# Substitutions in a nanobody against an HscB homolog

The starting design was a 115-residue nanobody (VHH), set against a mostly helical surface of the co-chaperone protein HscB homolog from a Saprospiraceae bacterium.

Target sequence: MNYFELFEIPVSFELDTVELKRKYYVLSKTFHPDRFTLKSETEQLLALNQSTEINKAYRTLKERQSRIRYILELKGVIFVEGQEKVPQDFLMEMMEINESLMELKLDPEPSSIRRIEKQIEEIETSLGKEISAVMELIDLDNPDESKLELVKIYYLKTKYLQRLRENLFN

Starting nanobody, numbered sequentially along the chain: EVQLVESGGGLVQAGESLRLSCAASGSNEPFLIMGWYRQPPGKQREGVAAISLLGTTEYAESVKGRFAISKANAKNTVYLQMNSLRPEDTAVYYCKVLGLSGDYWGQGTQVTVSS

The two are predicted to dock like this:
């Protein structure tokens, strides 16, 4: 049973996070430890483990990046930790931002921080618009591998941009 | 109304195996927890094994490695495979499910293990 089946929602890259939170709250209350204080040790341990899985499922699905990765893995896309790379042309596009980040570490100015953050946001928005069209074309019951690969590349690019943003504020 | 029917009990010799089944009827809803309890002669009812909606299992220490719980969701059925049976496993075995409106119990099936 996957996390979407747990919450009785369809597998989708976009979902109603308000409805997800409502379903999470219902399941979390159902398996709350207070309900099991008078049950057997076996039932108490099972309820604790089930509650842990419900929390993990919610944290995974509520955040867009982790939800996308979860769907890709669910559909057979493989991630090899430490070996996944963004395309070379994307790295070339990021050269100006990386140079600006290096300069910022030597001379931190608030206006430079805001400018670089705006550049990252603009790239994130552009990538999001592009991938939305691809995601709308994917039949997740019978997904096209080439389209899933485009979503994987999008995920890797957004992870790269997130790391740049973290460097901006450190 | 939810009805639970256990089957598969009987008389066996020590070291043999039995498989219990519990079929639930009267509801299309998935059960959150399905499990087995037993009441040995002259003793209190005790938990044996349970399985969650997600397939997570828990066992009493006395049966770990010998008993295996499983389910068939399409049939609303839970199974208990009991291997390497001992005389101490002699008990009435009860199916239990946790539904939305509370706990439901089967009527019990006798398991007797002779030496």
């Amino acid at each position: 049973m996957n996390y979407f089946e747990l919450f009785e929602i369809p597998v989708s890259f976009e979902l109603d996070t308000v409805e997800l939170k409502r379903k999470y709250y219902v399941l979390s209350k159902t398996f709350h430890p207070d309900r099991f204080t008078l049950k057997s040790e076996t039932e108490q341990l099972l309820a604790l483990n089930q509650s842990t899985e419900i929390n993990k499922a919610y944290r995974t699905l509520k955040e867009r990046q982790s939800r996308i990765r979860y769907i890709l893995e669910l559909k057979g896309v493989i991630f090899v930790e430490g070996q996944e790379k963004v395309p070379q042309d994307f790295l070339m596009e990021m050269m100006e931002i990386n140079e600006s980040l290096m300069e910022l570490k030597l001379d931190p100015e608030p206006s430079s921080i805001r400018r670089i953050e705006k550049q990252i946001e603009e790239i994130e928005t552009s990538l999001g618009k592009e991938i939305s069209a691809v995601m709308e074309l994917i039949d997740l019951d019978n997904p096209d591998e080439s389209k899933l690969e485009l979503v994987k590349i999008y995920y890797l690019k957004t992870k790269y941009l997130q790391r740049l943003r973290e460097n901006l504020f450190n | 109304e939810v009805q639970l029917v256990e089957s598969g009990g009987g008389l066996v010799q020590a070291g043999e195996s039995l498989r219990l089944s519990c079929a639930a009827s009267g509801s299309n809803e998935p059960f959150l927890i399905m499990g087995w309890y037993r009441q040995p002669p002259g003793k209190q009812r005790e938990g044996v094994a349970a399985i969650s909606l997600l397939g997570t299992t828990e066992y009493a220490e006395s049966v770990k490695g010998r008993f295996a719980i499983s389910k068939a969701n399409a049939k609303n059925t839970v199974y208990l495979q009991m291997n390497s049976l001992r005389p101490e496993d002699t008990a009435v075995y009860y199916c239990k499910v946790l539904g939305l409106s509370g706990d439901y119990w089967g009527q019990g099936t006798q398991v007797t293990v002779s030496s």

CDR1 lay against the target's Thr30, Phe31, Phe36 and Leu46, while CDR2 reached Met1 and the helix from Thr42 to Glu53. Framework Tyr37 hydrogen-bonded to the target's Ser40 and Glu43. In CDR3, Lys96 and Asp103 formed salt bridges with the target's Glu43 and Lys39, respectively.

All complexes here were modeled, and every binding outcome is a prediction drawn from them. Each step substituted nanobody residues in the running best.

## Step 1: T56M

Thr56 in CDR2 rested on the target's Leu46. With methionine there, computed binding went up. Met56 lay along the target's Asn49, Gln50 and Glu53, probably because a longer, flexible side chain could cover more of the helix. T56M was carried forward.

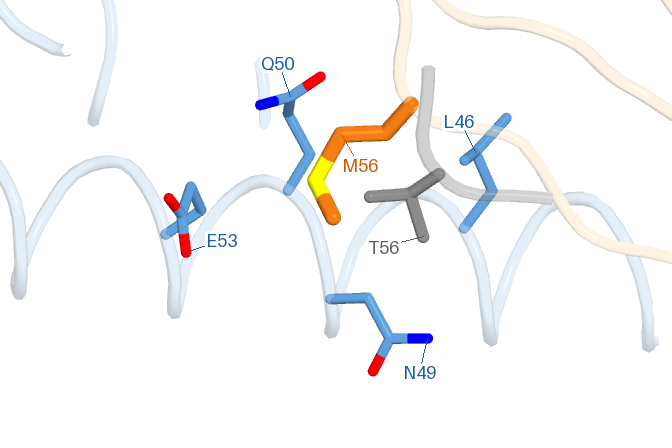
T56M beside Leu46, Asn49, Gln50 and Glu53, with the old side chain gray, the new one orange and target residues blue. Dashes in these pictures mark polar contacts in a single prediction; the text goes by what most predictions agree on, which may be fewer bonds.

## Step 2: I51T and L54F

In CDR2, Ile51 grazed the target's Leu46, and Leu54 now touched Leu27, Phe31 and Gln50. The pair was predicted to be beneficial and was kept. Thr51 remained peripheral, while Phe54 held leucine's contacts and added the target's Met1 and Leu6. The ring plausibly filled this hydrophobic patch better, though the two substitutions were not separated.

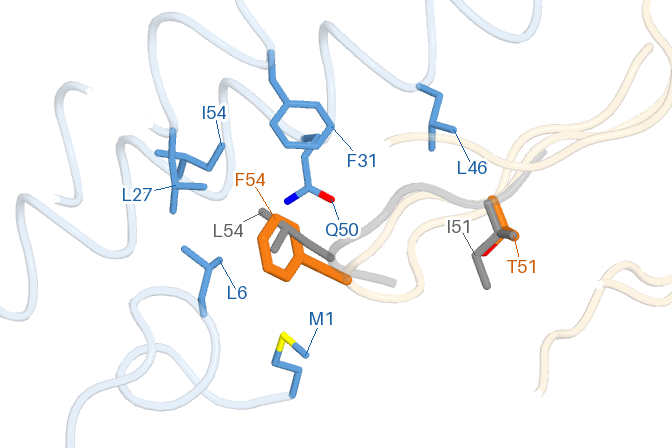
L54F and I51T with the target's Met1, Leu6, Leu27, Phe31, Leu46 and Gln50.

## Step 3: F54N

Asparagine replaced Phe54, which touched the target's Met1, Leu6, Leu27, Phe31 and Gln50. Computed binding went down sharply. Asn54 retained only Met1, suggesting that a small polar amide could not cover the nonpolar patch. Phenylalanine stayed.

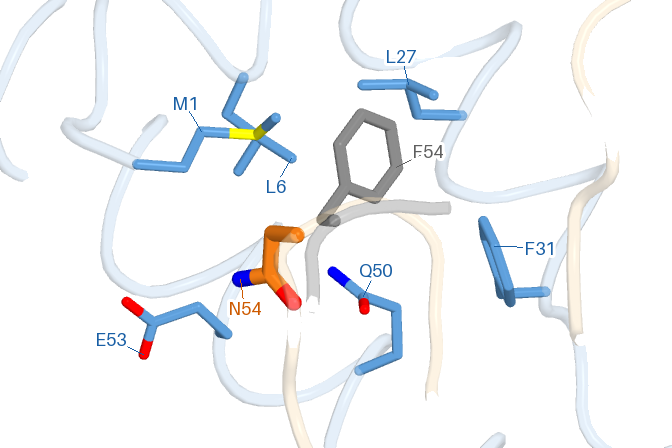
F54N among the target's Met1, Leu6, Leu27, Phe31, Gln50 and Glu53.

## Step 4: L32R and E58D

Leu32 in CDR1 sat against the target's Thr30 and Phe31, and Glu58 in CDR2 against Thr42, Leu45 and Leu46. The combination was predicted to be very harmful and was dropped. It could not be placed reliably on the target. A charge beside Phe31 or the shorter reach of aspartate could have been responsible.

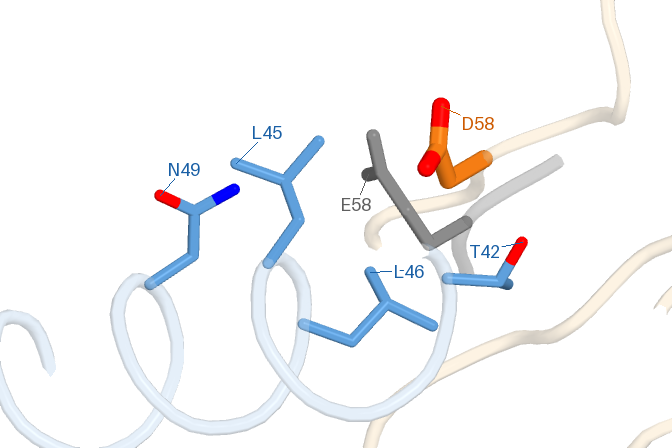
E58D near the target's Thr42, Leu45, Leu46 and Asn49.

## Step 5: S52M and M56Y

Ser52 in CDR2 touched the target's Leu46 and hydrogen-bonded to Gln50; Met56 covered Asn49, Gln50 and Glu53. Computed binding fell steeply, and neither substitution was kept. The binding position became uncertain. Methionine could not replace the serine's hydroxyl, and two larger side chains may have crowded the helix.

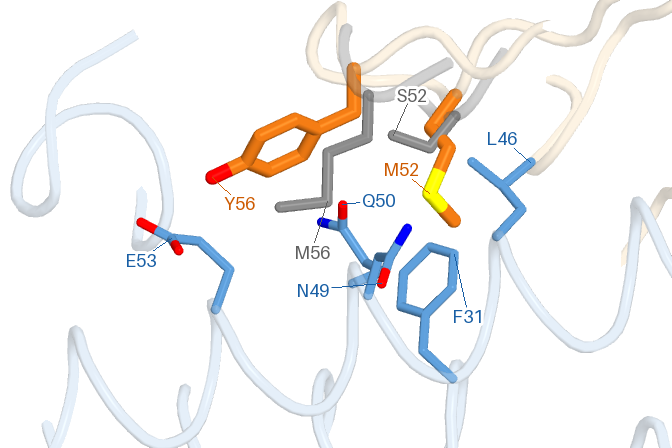
M56Y and S52M with the target's Phe31, Leu46, Asn49, Gln50 and Glu53.

## Step 6: L32F and L100Q

Leu32 contacted the target's Thr30 and Phe31, whereas Leu100 in CDR3 only brushed Thr30 and Arg35. These substitutions were predicted to be helpful and entered the running best. Phe32 kept the same partners, the nanobody's Ile33 picked up contact with Phe31, and Gln100 made no lasting contact. Aromatic packing may have improved, and glutamine may have suited an exposed site.

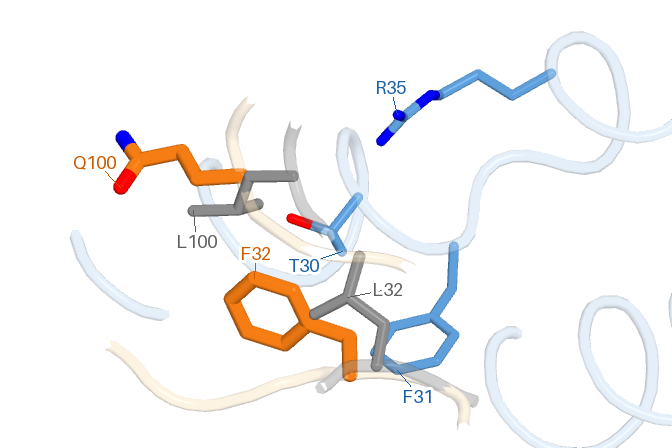
L32F and L100Q near the target's Thr30, Phe31 and Arg35.

## Step 7: A50I and S52R

Ala50 in CDR2 lay at the fringe of the target's Thr42, Glu43 and Leu46, while Ser52 touched Leu46 and hydrogen-bonded to Gln50. The predicted effect was strongly deleterious, so both were discarded. The nanobody adopted a different pose, with Arg52 against the target's Glu8 and Ile50 lacking a consistent partner. The original arrangement probably had no room for the added bulk.

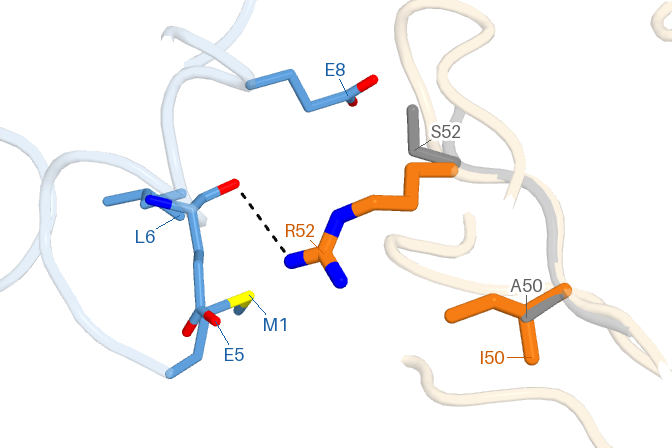
S52R and A50I with the target's Met1, Glu5, Leu6 and Glu8, the old binder overlaid on the new pose.

## Step 8: L53Q and L98I

Leu53 in CDR2 was by now just skimming the target's Met1, and Leu98 in CDR3 rested on Phe36. Computed binding went up, and both were carried forward. Gln53 lightly touched the target's Leu27 and Phe31, Ile98 met Lys39, and Met56 gained Leu46. However, Tyr37 lost one hydrogen bond to the target's Ser40, and Glu58 lost Thr42. This mixed exchange did not clearly explain the gain.

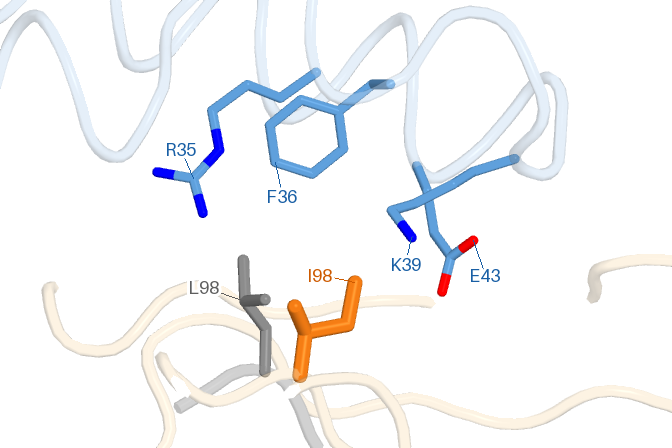
L98I near the target's Arg35, Phe36, Lys39 and Glu43.

## Step 9: Q53W and E58M

Gln53 had only light contact with the target's Leu27 and Phe31; Glu58 lay on Leu45 and Leu46 and hydrogen-bonded to Asn49. The pair was predicted to be harmful and was set aside. Trp53 grazed the target's Glu8, and Met58 touched Thr42, Leu45 and Leu46 without bonding to Asn49. That missing hydrogen bond may have contributed, as may the tryptophan.

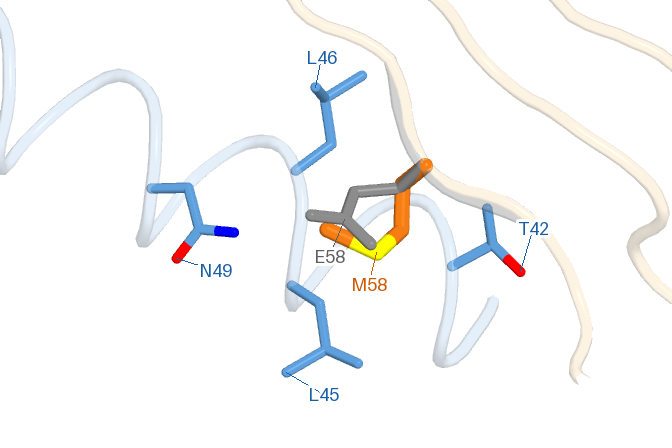
E58M beside the target's Thr42, Leu45, Leu46 and Asn49.

## Step 10: Y59H

Tyr59 in CDR2 made glancing contact with the target's Thr42. Histidine was predicted to be neutral. It touched Thr42 just as lightly, so either ring seemed acceptable at this edge. The running best kept tyrosine.

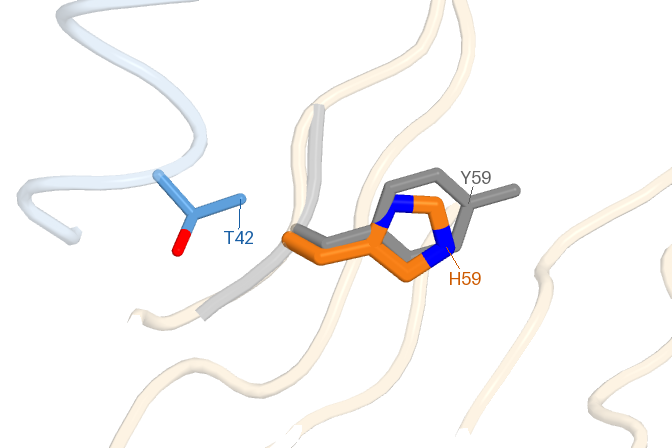
Y59H next to the target's Thr42.

## Step 11: T51H and E58L

Thr51 grazed the target's Leu46, and Glu58 contacted Leu45 and Leu46 while hydrogen-bonding to Asn49. Computed binding went far down, and the variant was dropped. No dependable pose emerged. Leucine could not make the glutamate's hydrogen bond, but histidine might also have disturbed the loop.

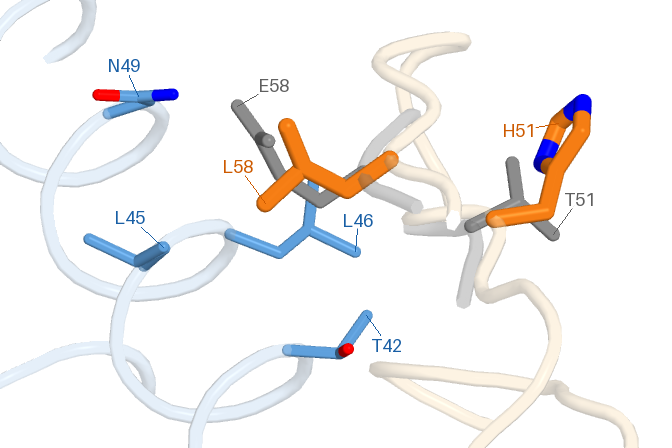
E58L and T51H with the target's Thr42, Leu45, Leu46 and Asn49.

## Step 12: M56F and D103N

Met56 spanned the target's Leu46, Asn49, Gln50 and Glu53, and Asp103 formed the salt bridge with Lys39. Together the substitutions were predicted to be highly deleterious, and neither was kept. The model gave no trustworthy placement. A rigid ring may have fitted the helix poorly, and asparagine lacked the charge to pair with lysine.

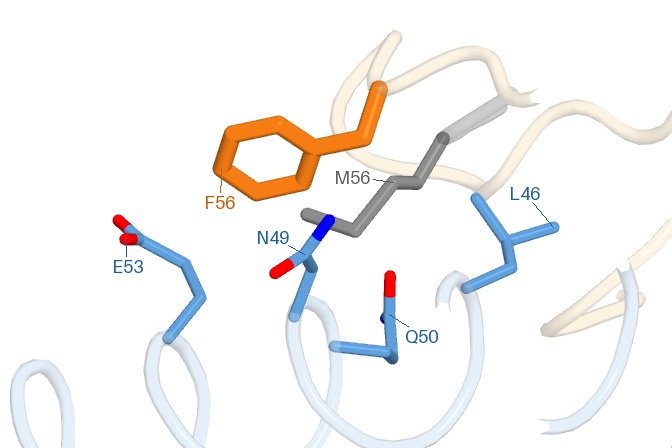
M56F beside the target's Leu46, Asn49, Gln50 and Glu53.

## Step 13: F32M and S52R

Phe32 lay on the target's Thr30 and Phe31; Ser52 now touched Phe31 as well as Leu46 and still bonded to Gln50. A large drop in computed binding ruled the pair out. The pose was unresolved. Arg52 had also featured in step 7, which pointed to crowding there, although losing the ring at 32 could have mattered too.

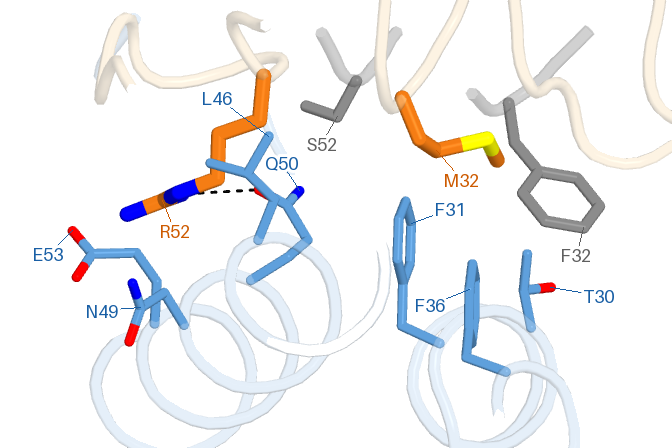
S52R and F32M with the target's Thr30, Phe31, Phe36, Leu46, Asn49 and Gln50.

## Step 14: Q100M

Gln100 at most brushed the target's Arg35. The change to methionine was predicted to be harmless, with no real gain. Met100 only skimmed Thr30 and Arg35, consistent with a tolerant position on the rim. Glutamine was retained.

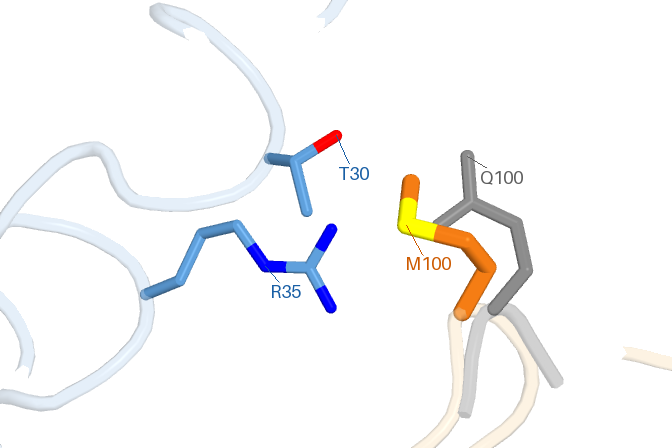
Q100M near the target's Thr30 and Arg35.

## Step 15: F54D and Y59H

Phe54 covered the target's Met1, Leu6, Leu27, Phe31 and Gln50, while Tyr59 grazed Thr42. Computed binding went down heavily, leaving the running best unchanged. Asp54 reached only Met1, and His59 still grazed Thr42. Since Y59H alone had been neutral, the likely cause was a short, charged side chain at the hydrophobic patch.

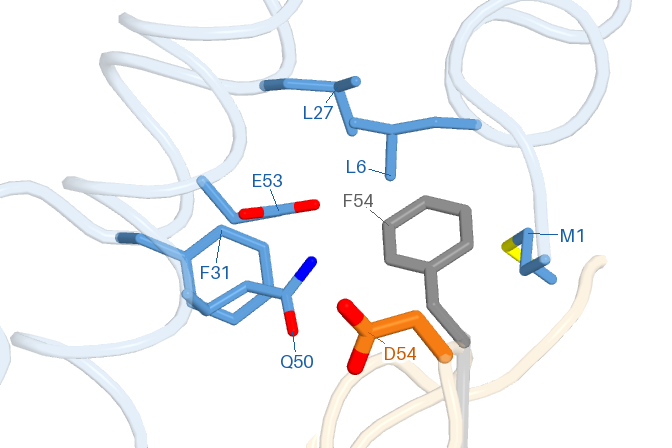
F54D among the target's Met1, Leu6, Leu27, Phe31, Gln50 and Glu53.

## Step 16: S52T and D103G

Ser52 touched the target's Phe31 and Leu46 and bonded to Gln50; Asp103 paired with Lys39. The prediction was strongly harmful, and both were rejected. Thr52 preserved serine's contacts, including the hydrogen bond, but Gly103 had no stable partner and the nanobody's Ile33 lost Phe31. The missing salt bridge was a plausible cause, though threonine's extra methyl could not be excluded.

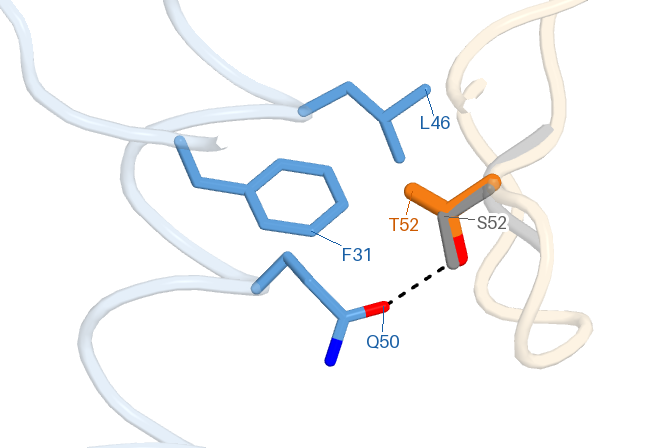
S52T beside the target's Phe31, Leu46 and Gln50.

## Step 17: M56K and D103Y

Met56 lay across the target's Leu46, Asn49, Gln50 and Glu53, and Asp103 was paired with Lys39. Computed binding dropped markedly, so neither was carried forward. No reliable complex was obtained. Tyrosine removed the charge needed for the salt bridge, and lysine may have been costly beside Leu46 despite the nearby Glu53.

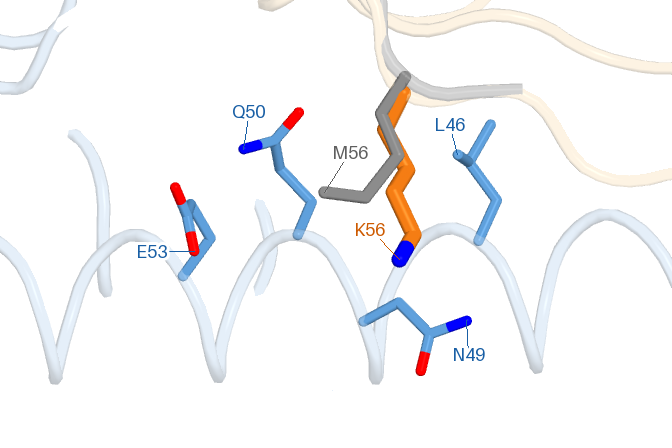
M56K with the target's Leu46, Asn49, Gln50 and Glu53, the variant overlaid on the earlier design's pose.

## The final design

The best design came from step 8 and carried L32F, I51T, L53Q, L54F, T56M, L98I and L100Q. Its computed binding was far above that of the start, and its modeled interface was moderately confident.

Final nanobody: EVQLVESGGGLVQAGESLRLSCAASGSNEPFFIMGWYRQPPGKQREGVAATSQFGMTEYAESVKGRFAISKANAKNTVYLQMNSLRPEDTAVYYCKVIGQSGDYWGQGTQVTVSS

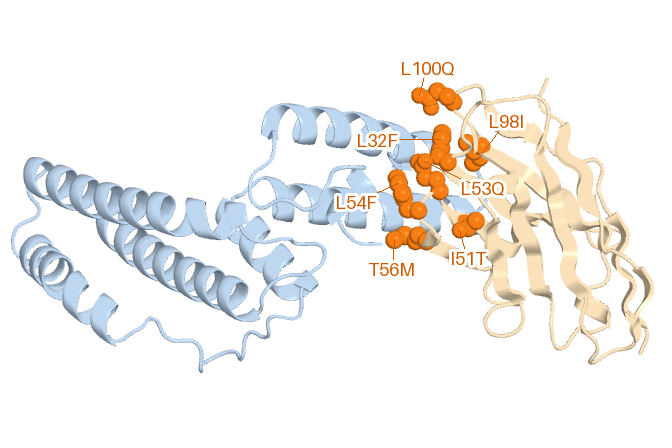
The final complex, with the target pale blue, the nanobody pale orange and side chains differing from the start as orange spheres.

## What this target wants

The predictions favor hydrophobic coverage around the target's Phe31. Nanobody position 54 suited a large nonpolar ring reaching Met1, Leu6 and Leu27, with Phe32 and Ile33 alongside. On the helix bearing Leu46, they favor flexible methionine at 56, small serine at 52 bonding to Gln50, and glutamate at 58 bonding to Asn49.

The favored design also kept Tyr37 against the target's Ser40 and Glu43, Lys96 paired with Glu43, and Asp103 paired with Lys39, though 37 and 96 were never varied. Positions 59 and 100 tolerated the changes tried.

The clearest thing to avoid is a small polar or acidic residue at 54. The predictions also disfavor bulk at 52, rings or lysine at 56, and replacing Glu58 or Asp103, although those warnings rest on paired substitutions.